# Fitting a nanobody to the helices and strand of a DUF5678 protein

A surface that mixes greasy side chains, charges and exposed backbone poses a chemical problem: a binder must cover the nonpolar parts without stranding polar groups away from water. The target here, a bacterial DUF5678 domain-containing protein, presents such a surface to a nanobody (VHH).

Target sequence: MTDKKRFLEKNSILIKEFDRYVLEHPAFANKIPDNALVVMHLEGDDEFNNWAKETAQSVAEKDNPIVYVTITELKPVRSRIEKLKLELAA

Starting nanobody sequence: QLQLVESGGGLVQAGGSLRLSCTASGSAHAMGWFRQGPGKEREFVAVIFFSNNFKYYVDSVKGRFTISRDNAKNTLYLQMNSLKSEDTAVYYCAAEGYDVFYFDYWGKGTRVTVSS

This is the structural model for those sequences.
Amino acid sequence: MTDKKRFLEKNSILIKEFDRYVLEHPAFANKIPDNALVVMHLEGDDEFNNWAKETAQSVAEKDNPIVYVTITELKPVRSRIEKLKLELAA
Amino acid sequence: QLQLVESGGGLVQAGGSLRLSCTASGSAHAMGWFRQGPGKEREFVAVIFFSNNFKYYVDSVKGRFTISRDNAKNTLYLQMNSLKSEDTAVYYCAAEGYDVFYFDYWGKGTRVTVSS
Repeated sequence: MTDKKRFLEKNSILIKEFDRYVLEHPAFANKIPDNALVVMHLEGDDEFNNWAKETAQSVAEKDNPIVYVTITELKPVRSRIEKLKLELAA
Repeated sequence: QLQLVESGGGLVQAGGSLRLSCTASGSAHAMGWFRQGPGKEREFVAVIFFSNNFKYYVDSVKGRFTISRDNAKNTLYLQMNSLKSEDTAVYYCAAEGYDVFYFDYWGKGTRVTVSS
């Protein structure tokens, strides 16, 4: 149960990162076929990559060419806090 | 705030078909269906991610249920074929926004009853 939820959450995160990447690199967007089923892979995470590949193959249709996008490196997660205020309760 | 309205629930005989609809008041990153049977916890049914057409189904409905969308109408569908009594549940439409980690928006649900 938790593995499927974990994979869906990772898939969502990676799709959002890819969408942002494509927005920042418009020439790359031309390489993606129309109506493509884009499958996200993350180098080093074999469990997730196998789940994503098997899932895509089980639901793929003839007019949805499958494209694999492997992320080889992600930037580390950093705080998004711009400003903060600390208060000690009395 | 994203509002979700389900419709299409009803009573159907085993082996029959039913199509659920969910209309969203705006855009979402992904939309999906969950269900809660009598005396059971709510469980995942299916999801579609809109930007890349990625779909995922729980094993118990794979091959029988099809998730799809109408981009022009912000409407999500669930086509349910070969219905079984164990598919009896309240079906909830859910959506994931662009700045959230998981499904944060939920409809009120539509009841599906499959009689044997």

Numbering is sequential along each chain and follows no antibody scheme. All structures and binding outcomes here are computed, not measured. Each design makes one substitution in the running best, initially the starting nanobody, and is compared with it.

## Along the target's first helix

The binder substitution Phe101Tyr leaves predicted binding about the same and is not kept. Phenylalanine only grazes target Glu9, and tyrosine brushes target Glu9, Ser12 and Lys16. Neither ring is firmly engaged, which may explain why the added hydroxyl counts for little.

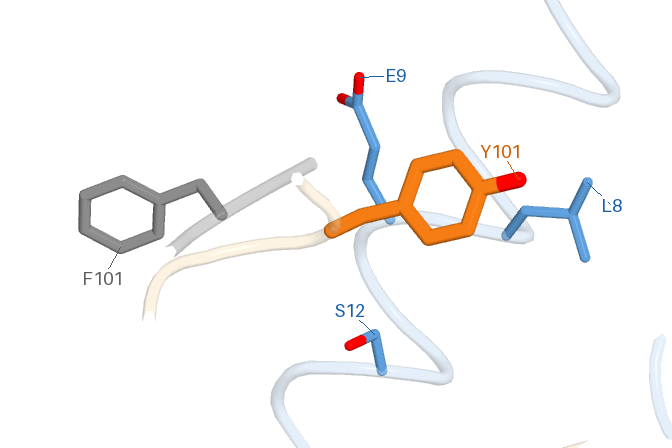
Phe101Tyr near target Leu8, Glu9 and Ser12, with the old side chain gray, the new one orange and target residues blue. These views use one predicted model apiece and draw its polar contacts as dashes; the discussion ignores those that don't recur across predictions.

Ser51Phe also ties with the running best in silico, so serine stays. Its hydroxyl hydrogen-bonds to target Asp19, whereas phenylalanine lies against target Ile15, Phe18, Asp19 and Val22. In this setting, the added nonpolar contact plausibly offsets the lost bond.

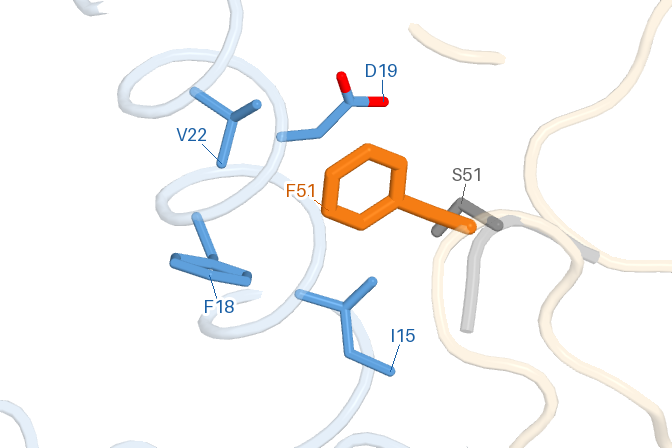
Ser51Phe with target Ile15, Phe18, Asp19 and Val22.

Ser51Met is predicted to weaken binding. The hydrogen bond to target Asp19 loses its donor, and the design cannot be placed reliably on the target. A flexible thioether may offer too little in exchange for the hydroxyl.

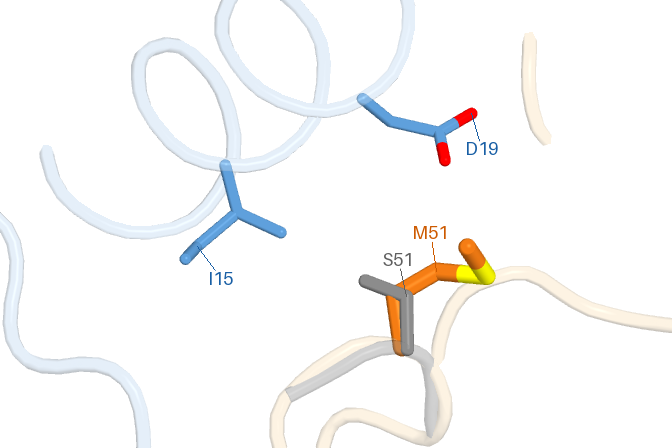
Ser51Met beside target Ile15 and Asp19.

## Between the helices and beside the strand

With Tyr56Arg, the design comes out far behind in the prediction. The binder's tyrosine rests against target Lys4, Leu8, Trp51 and Thr55, bridging two helices. The arginine variant has no trustworthy pose, but repulsion between its positive charge and target Lys4 is a reasonable suspicion.

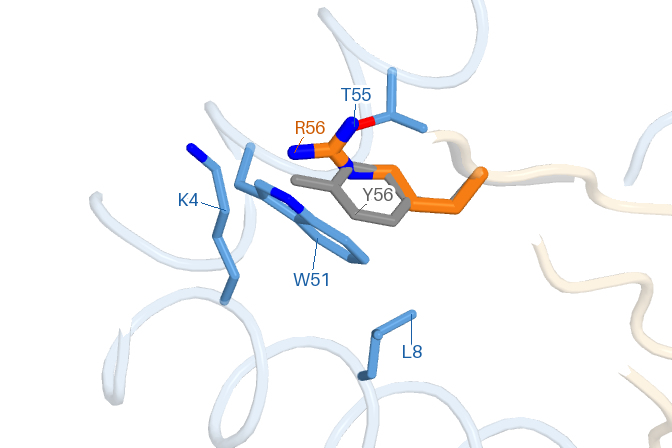
Tyr56Arg laid onto the earlier design's pose, with target Lys4, Leu8, Trp51 and Thr55.

Asn53Gly underperforms in silico. The binder's asparagine hydrogen-bonds to the backbone of target Ala36, just before the strand. Glycine removes the side chain and loosens the loop. Either effect could be costly, though the variant's placement is too uncertain to tell.

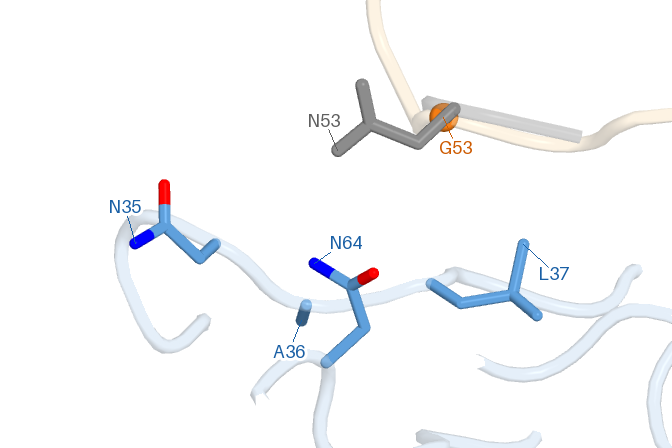
Asn53Gly with target Asn35, Ala36, Leu37 and Asn64.

Tyr102Phe makes no appreciable difference to predicted affinity and is not carried forward. Tyrosine has no consistent target partner in the running best, and phenylalanine merely skims target Glu9. The hydroxyl appears dispensable here.

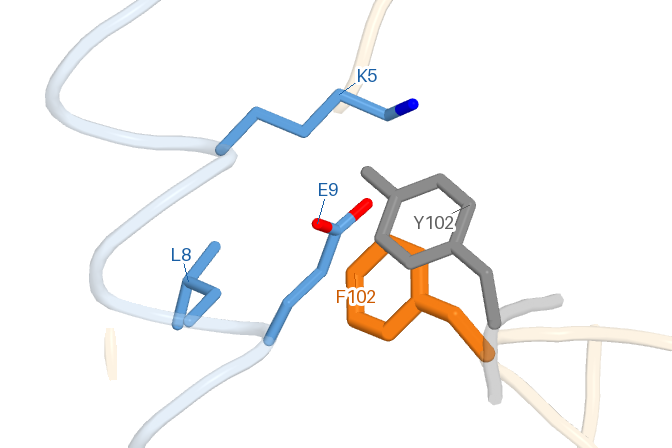
Tyr102Phe near target Lys5, Leu8 and Glu9.

Asn52Asp is expected to reduce affinity sharply. Binder Asn52 sits against target Ile15 and Val38 and hydrogen-bonds to the Val38 backbone through both its main chain and its side chain. Aspartate is nearly the same shape, but its charged side chain cannot donate a hydrogen bond. No reliable pose emerges, so an unsatisfied charge beside the strand remains an inference.

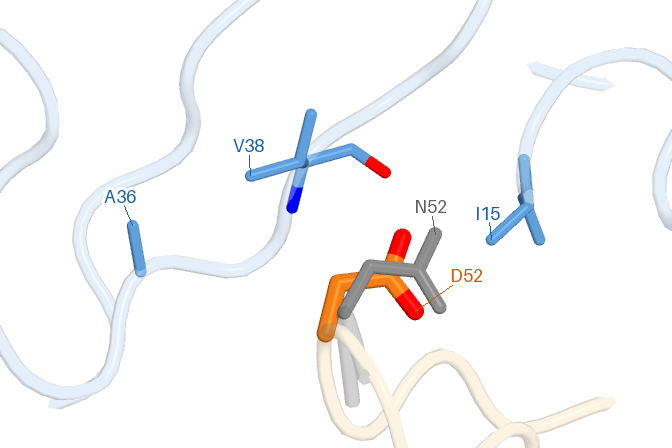
Asn52Asp laid onto the earlier design's pose, with target Ile15, Ala36 and Val38.

Tyr56Glu comes out level in the prediction, and tyrosine is retained. Glutamate preserves the contacts with target Lys4, Leu8, Trp51 and Thr55, adding a salt bridge to Lys4 and hydrogen bonds to Trp51 and Thr55. Target Lys4 also gains a hydrogen bond with the backbone of binder Tyr57, but now lies near the like charge of binder Lys62. That repulsion and the cost of stripping water from a carboxylate may cancel the gains.

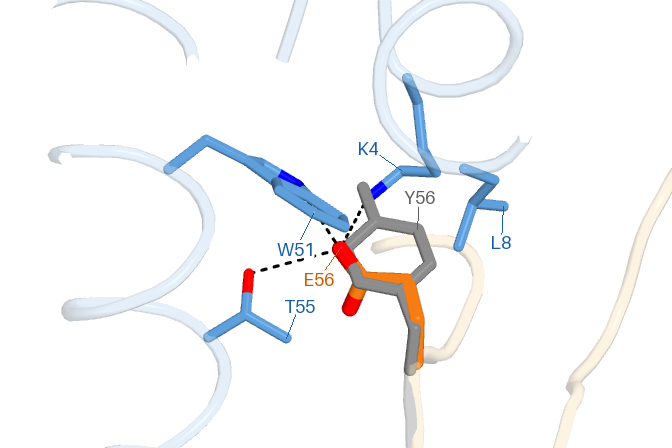
Tyr56Glu among target Lys4, Leu8, Trp51 and Thr55.

The Tyr56Asn design is predicted to bind more weakly. Its geometry is unresolved, but asparagine probably supplies neither tyrosine's broad packing across the helices nor glutamate's attraction to target Lys4. It also lacks arginine's positive charge, consistent with the smaller penalty.

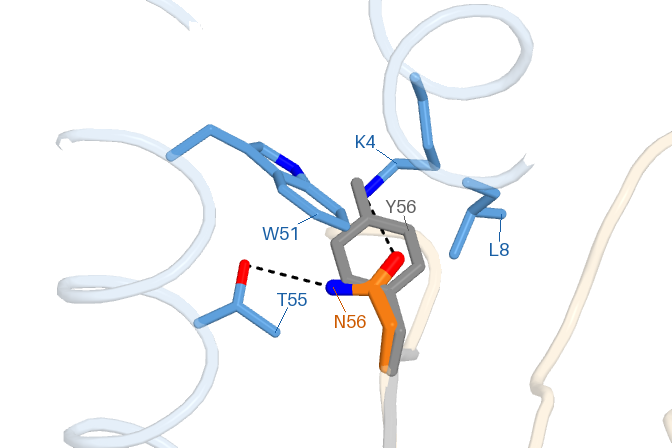
Tyr56Asn with target Lys4, Leu8, Trp51 and Thr55.

## Around target Ile15 and Asp19

His29Phe is predicted to strengthen binding and enters the running best. Histidine hydrogen-bonds to target Ser12 and touches Ile15 and Lys16. Phenylalanine gives up the bond and lies against all three. A nonpolar ring seems better suited to the isoleucine and the hydrocarbon stem of the lysine.

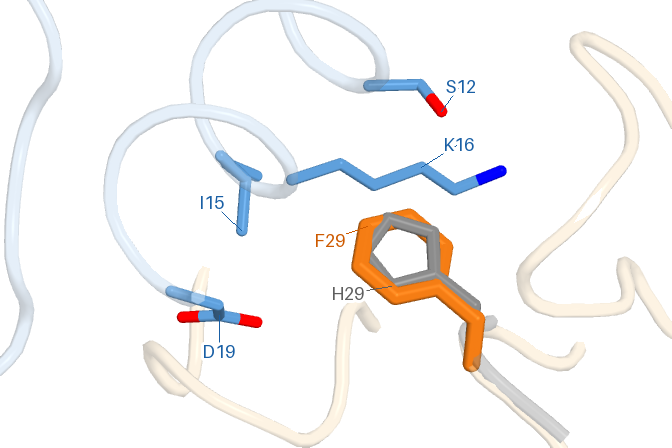
His29Phe with target Ser12, Ile15, Lys16 and Asp19.

Phe29Thr comes out behind this new running best in the prediction. Of the ring's partners, threonine reaches only target Lys16. Elsewhere, binder Val100 gains contact with target Glu9 and Ile13, and binder Phe101 with target Leu8. However, Val100 loses its backbone hydrogen bond to target Lys16, and binder Phe44 and Lys55 leave target Leu8 and Val59, respectively. Threonine is probably too small to cover this patch.

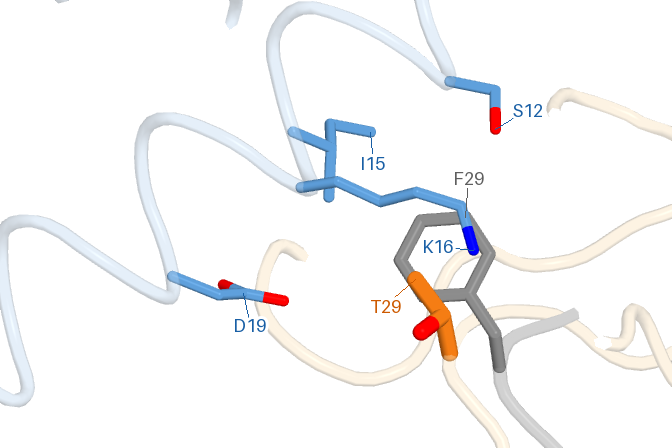
Phe29Thr with target Ser12, Ile15, Lys16 and Asp19.

Ser51Asn underperforms by a wide margin in silico. No dependable structure shows what replaces serine's hydrogen bond to target Asp19. Asparagine can also donate such bonds, so the result suggests that reach and geometry matter as well as polarity.

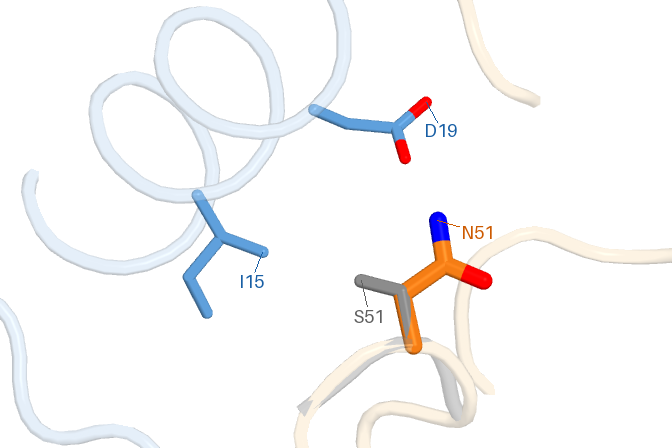
Ser51Asn beside target Ile15 and Asp19.

## The rim at target Val59 and Glu61

Lys55Asn is predicted to weaken binding greatly. In the running best, the binder's lysine leans on target Val59 and forms a salt bridge with target Glu61. Asparagine keeps the Val59 contact but loses the charge pair, and neighbouring binder Phe54 loses contact with target Leu37. Lysine's length and charge both appear useful.

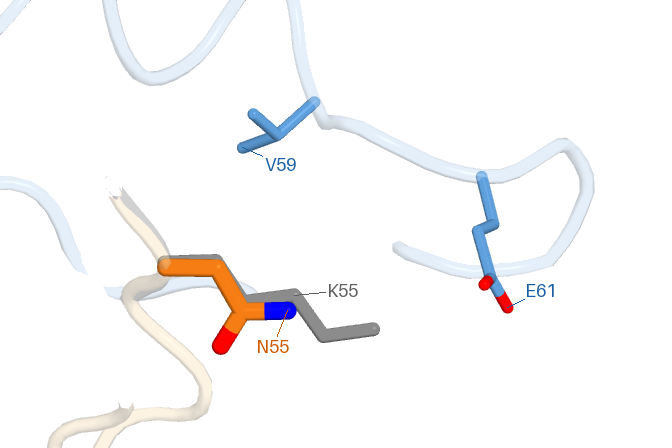
Lys55Asn with target Val59 and Glu61.

## The helical face around target Ser12 and its neighbouring pocket

Phe49Tyr outperforms the running best in silico and is carried forward with Phe29. Phenylalanine contacts target Leu8, Ser12 and Ile15. Tyrosine stays against Ser12 and Ile15 and hydrogen-bonds to the Leu8 backbone. The likely benefit is a polar anchor added without sacrificing the ring.

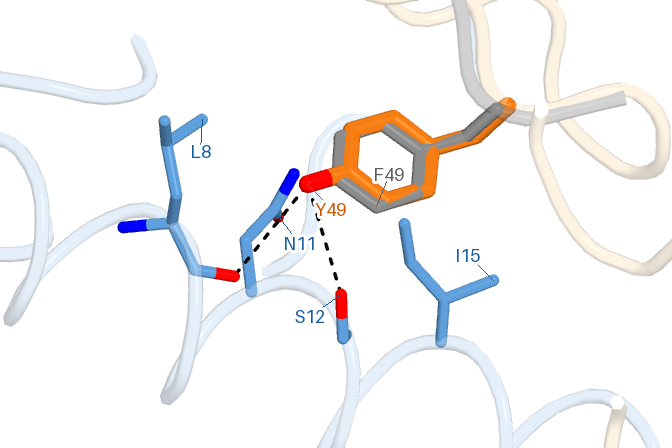
Phe49Tyr with target Leu8, Asn11, Ser12 and Ile15.

Ser51Phe, now made alongside Phe29 and Tyr49, comes out far behind in the prediction. Again it trades the hydrogen bond to target Asp19 for packing against Ile15, Phe18, Asp19 and Val22. This time binder Tyr49 loses its bond to target Leu8, while binder Phe29 and Phe54 lose contact with target Ser12 and Ala52, respectively. Another ring near Ile15 may crowd the interface. A substitution that is neutral in one background need not be neutral in another.

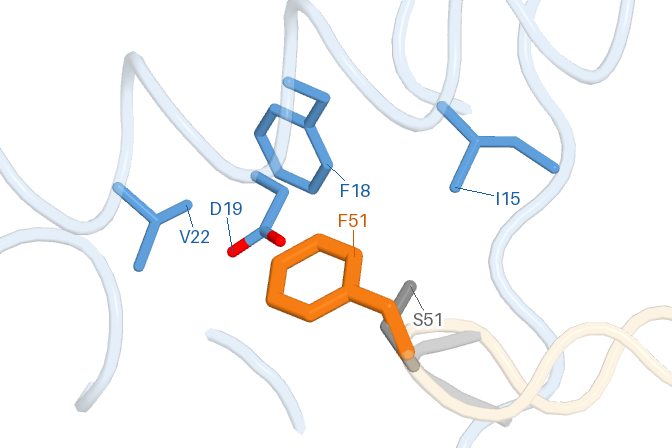
Ser51Phe with target Ile15, Phe18, Asp19 and Val22.

A large drop in affinity is expected from Glu96Leu. The binder's glutamate forms a salt bridge with target Lys16, whereas leucine only grazes target Ser12. Binder Phe44 and Tyr102 also part from target Leu8 and Lys5, respectively. The charge pair may help hold the helix against the nanobody.

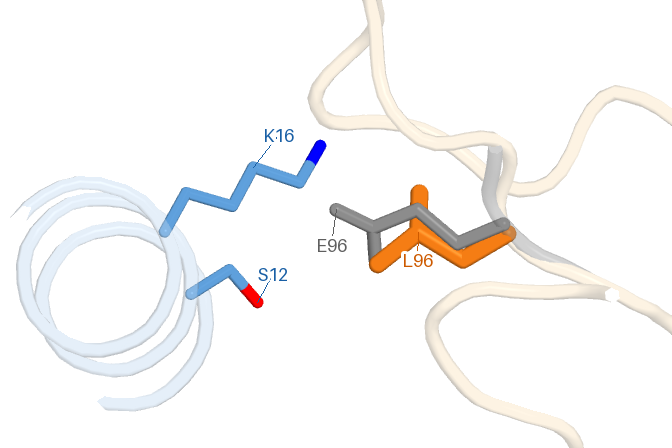
Glu96Leu beside target Ser12 and Lys16.

The Phe54Val design is predicted to bind much more weakly. The binder's ring occupies a pocket lined by target Asn11, Trp51, Ala52 and Thr55. Short, branched valine would probably leave much of it empty, although the modelled complex is too uncertain to confirm this.

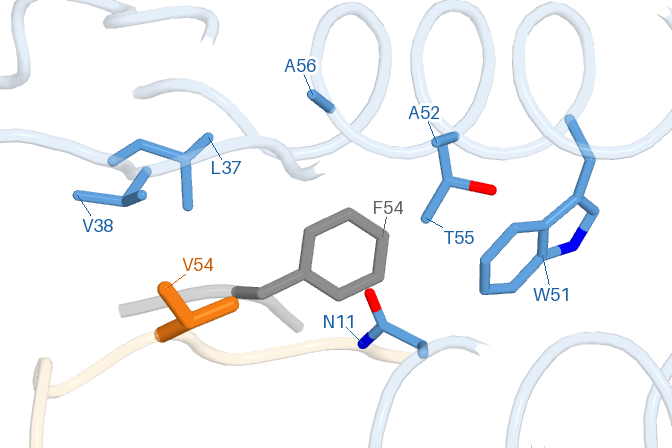
Phe54Val with target Asn11, Leu37, Trp51, Ala52 and Thr55.

Glu96Asn falls far behind in the prediction. The shorter, neutral amide scarcely reaches target Lys16, and the salt bridge disappears. Binder Phe101 picks up contact with that lysine, but binder Phe44 and Tyr102 again leave target Leu8 and Lys5, and binder Tyr49 loses its bond to the Leu8 backbone. Since polar and nonpolar replacements both underperform, the negative charge is probably what matters.

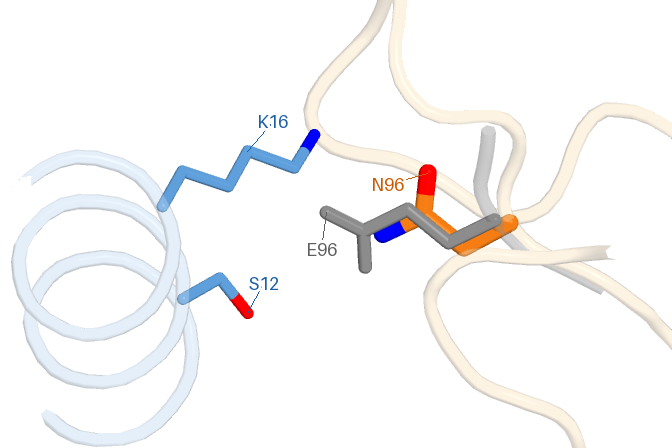
Glu96Asn beside target Ser12 and Lys16.

Phe101Tyr, now made alongside Phe29 and Tyr49, is expected to enhance affinity and joins the running best. Here phenylalanine contacts only target Ile13, while tyrosine settles across Ser12, Ile13 and Lys16. Binder Tyr102 also gains contact with target Leu8. The same substitution is neutral in the starting nanobody, so the intervening changes may position this loop where tyrosine can engage the helix.

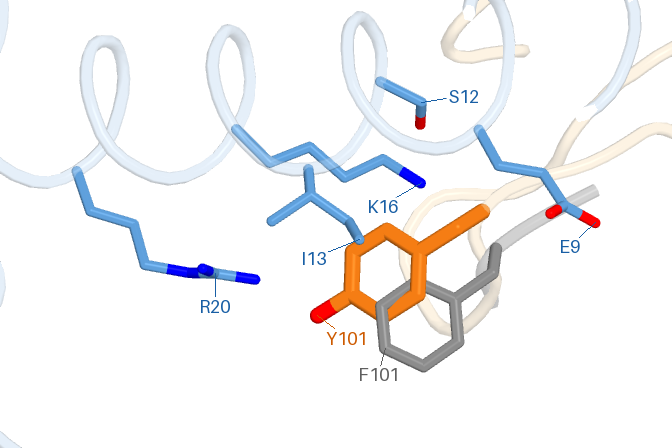
Phe101Tyr with target Glu9, Ser12, Ile13, Lys16 and Arg20.

## The whole interface

The best design of the series combines His29Phe, Phe49Tyr and Phe101Tyr. It is predicted to bind far more tightly than the starting nanobody, and its interface is modelled with confidence.

Final nanobody sequence: QLQLVESGGGLVQAGGSLRLSCTASGSAFAMGWFRQGPGKEREFVAVIYFSNNFKYYVDSVKGRFTISRDNAKNTLYLQMNSLKSEDTAVYYCAAEGYDVYYFDYWGKGTRVTVSS

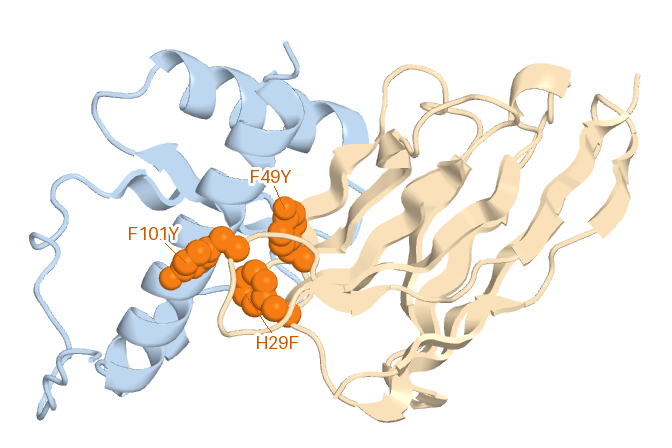
The final complex, with the target pale blue, the binder pale orange and the side chains from His29Phe, Phe49Tyr and Phe101Tyr as orange spheres.

The predictions favor aromatic cover along the target's first helix: binder Phe29 over Ile15 and Lys16, binder Tyr49 bonded to the Leu8 backbone and, in their company, binder Tyr101 over Ile13. Toward target Trp51, they favor a large ring at binder position 54 and tyrosine at 56, where glutamate does about as well in the starting background.

Around these rings, the favored polar groups are closely matched to their partners. Binder Asn52 and Asn53 offer neutral amides to the target backbone at Val38 and Ala36, and binder Ser51 offers a small hydroxyl to target Asp19. Binder Glu96 and Lys55 supply the opposite charges for target Lys16 and Glu61.

The predictions argue against shrinking the rings at binder positions 29 and 54, neutralizing either salt bridge, or removing the side chain at 53. They also disfavor an acid at 52, a positive charge or short amide at 56, and extra bulk at 51, especially once the neighbouring rings are in place.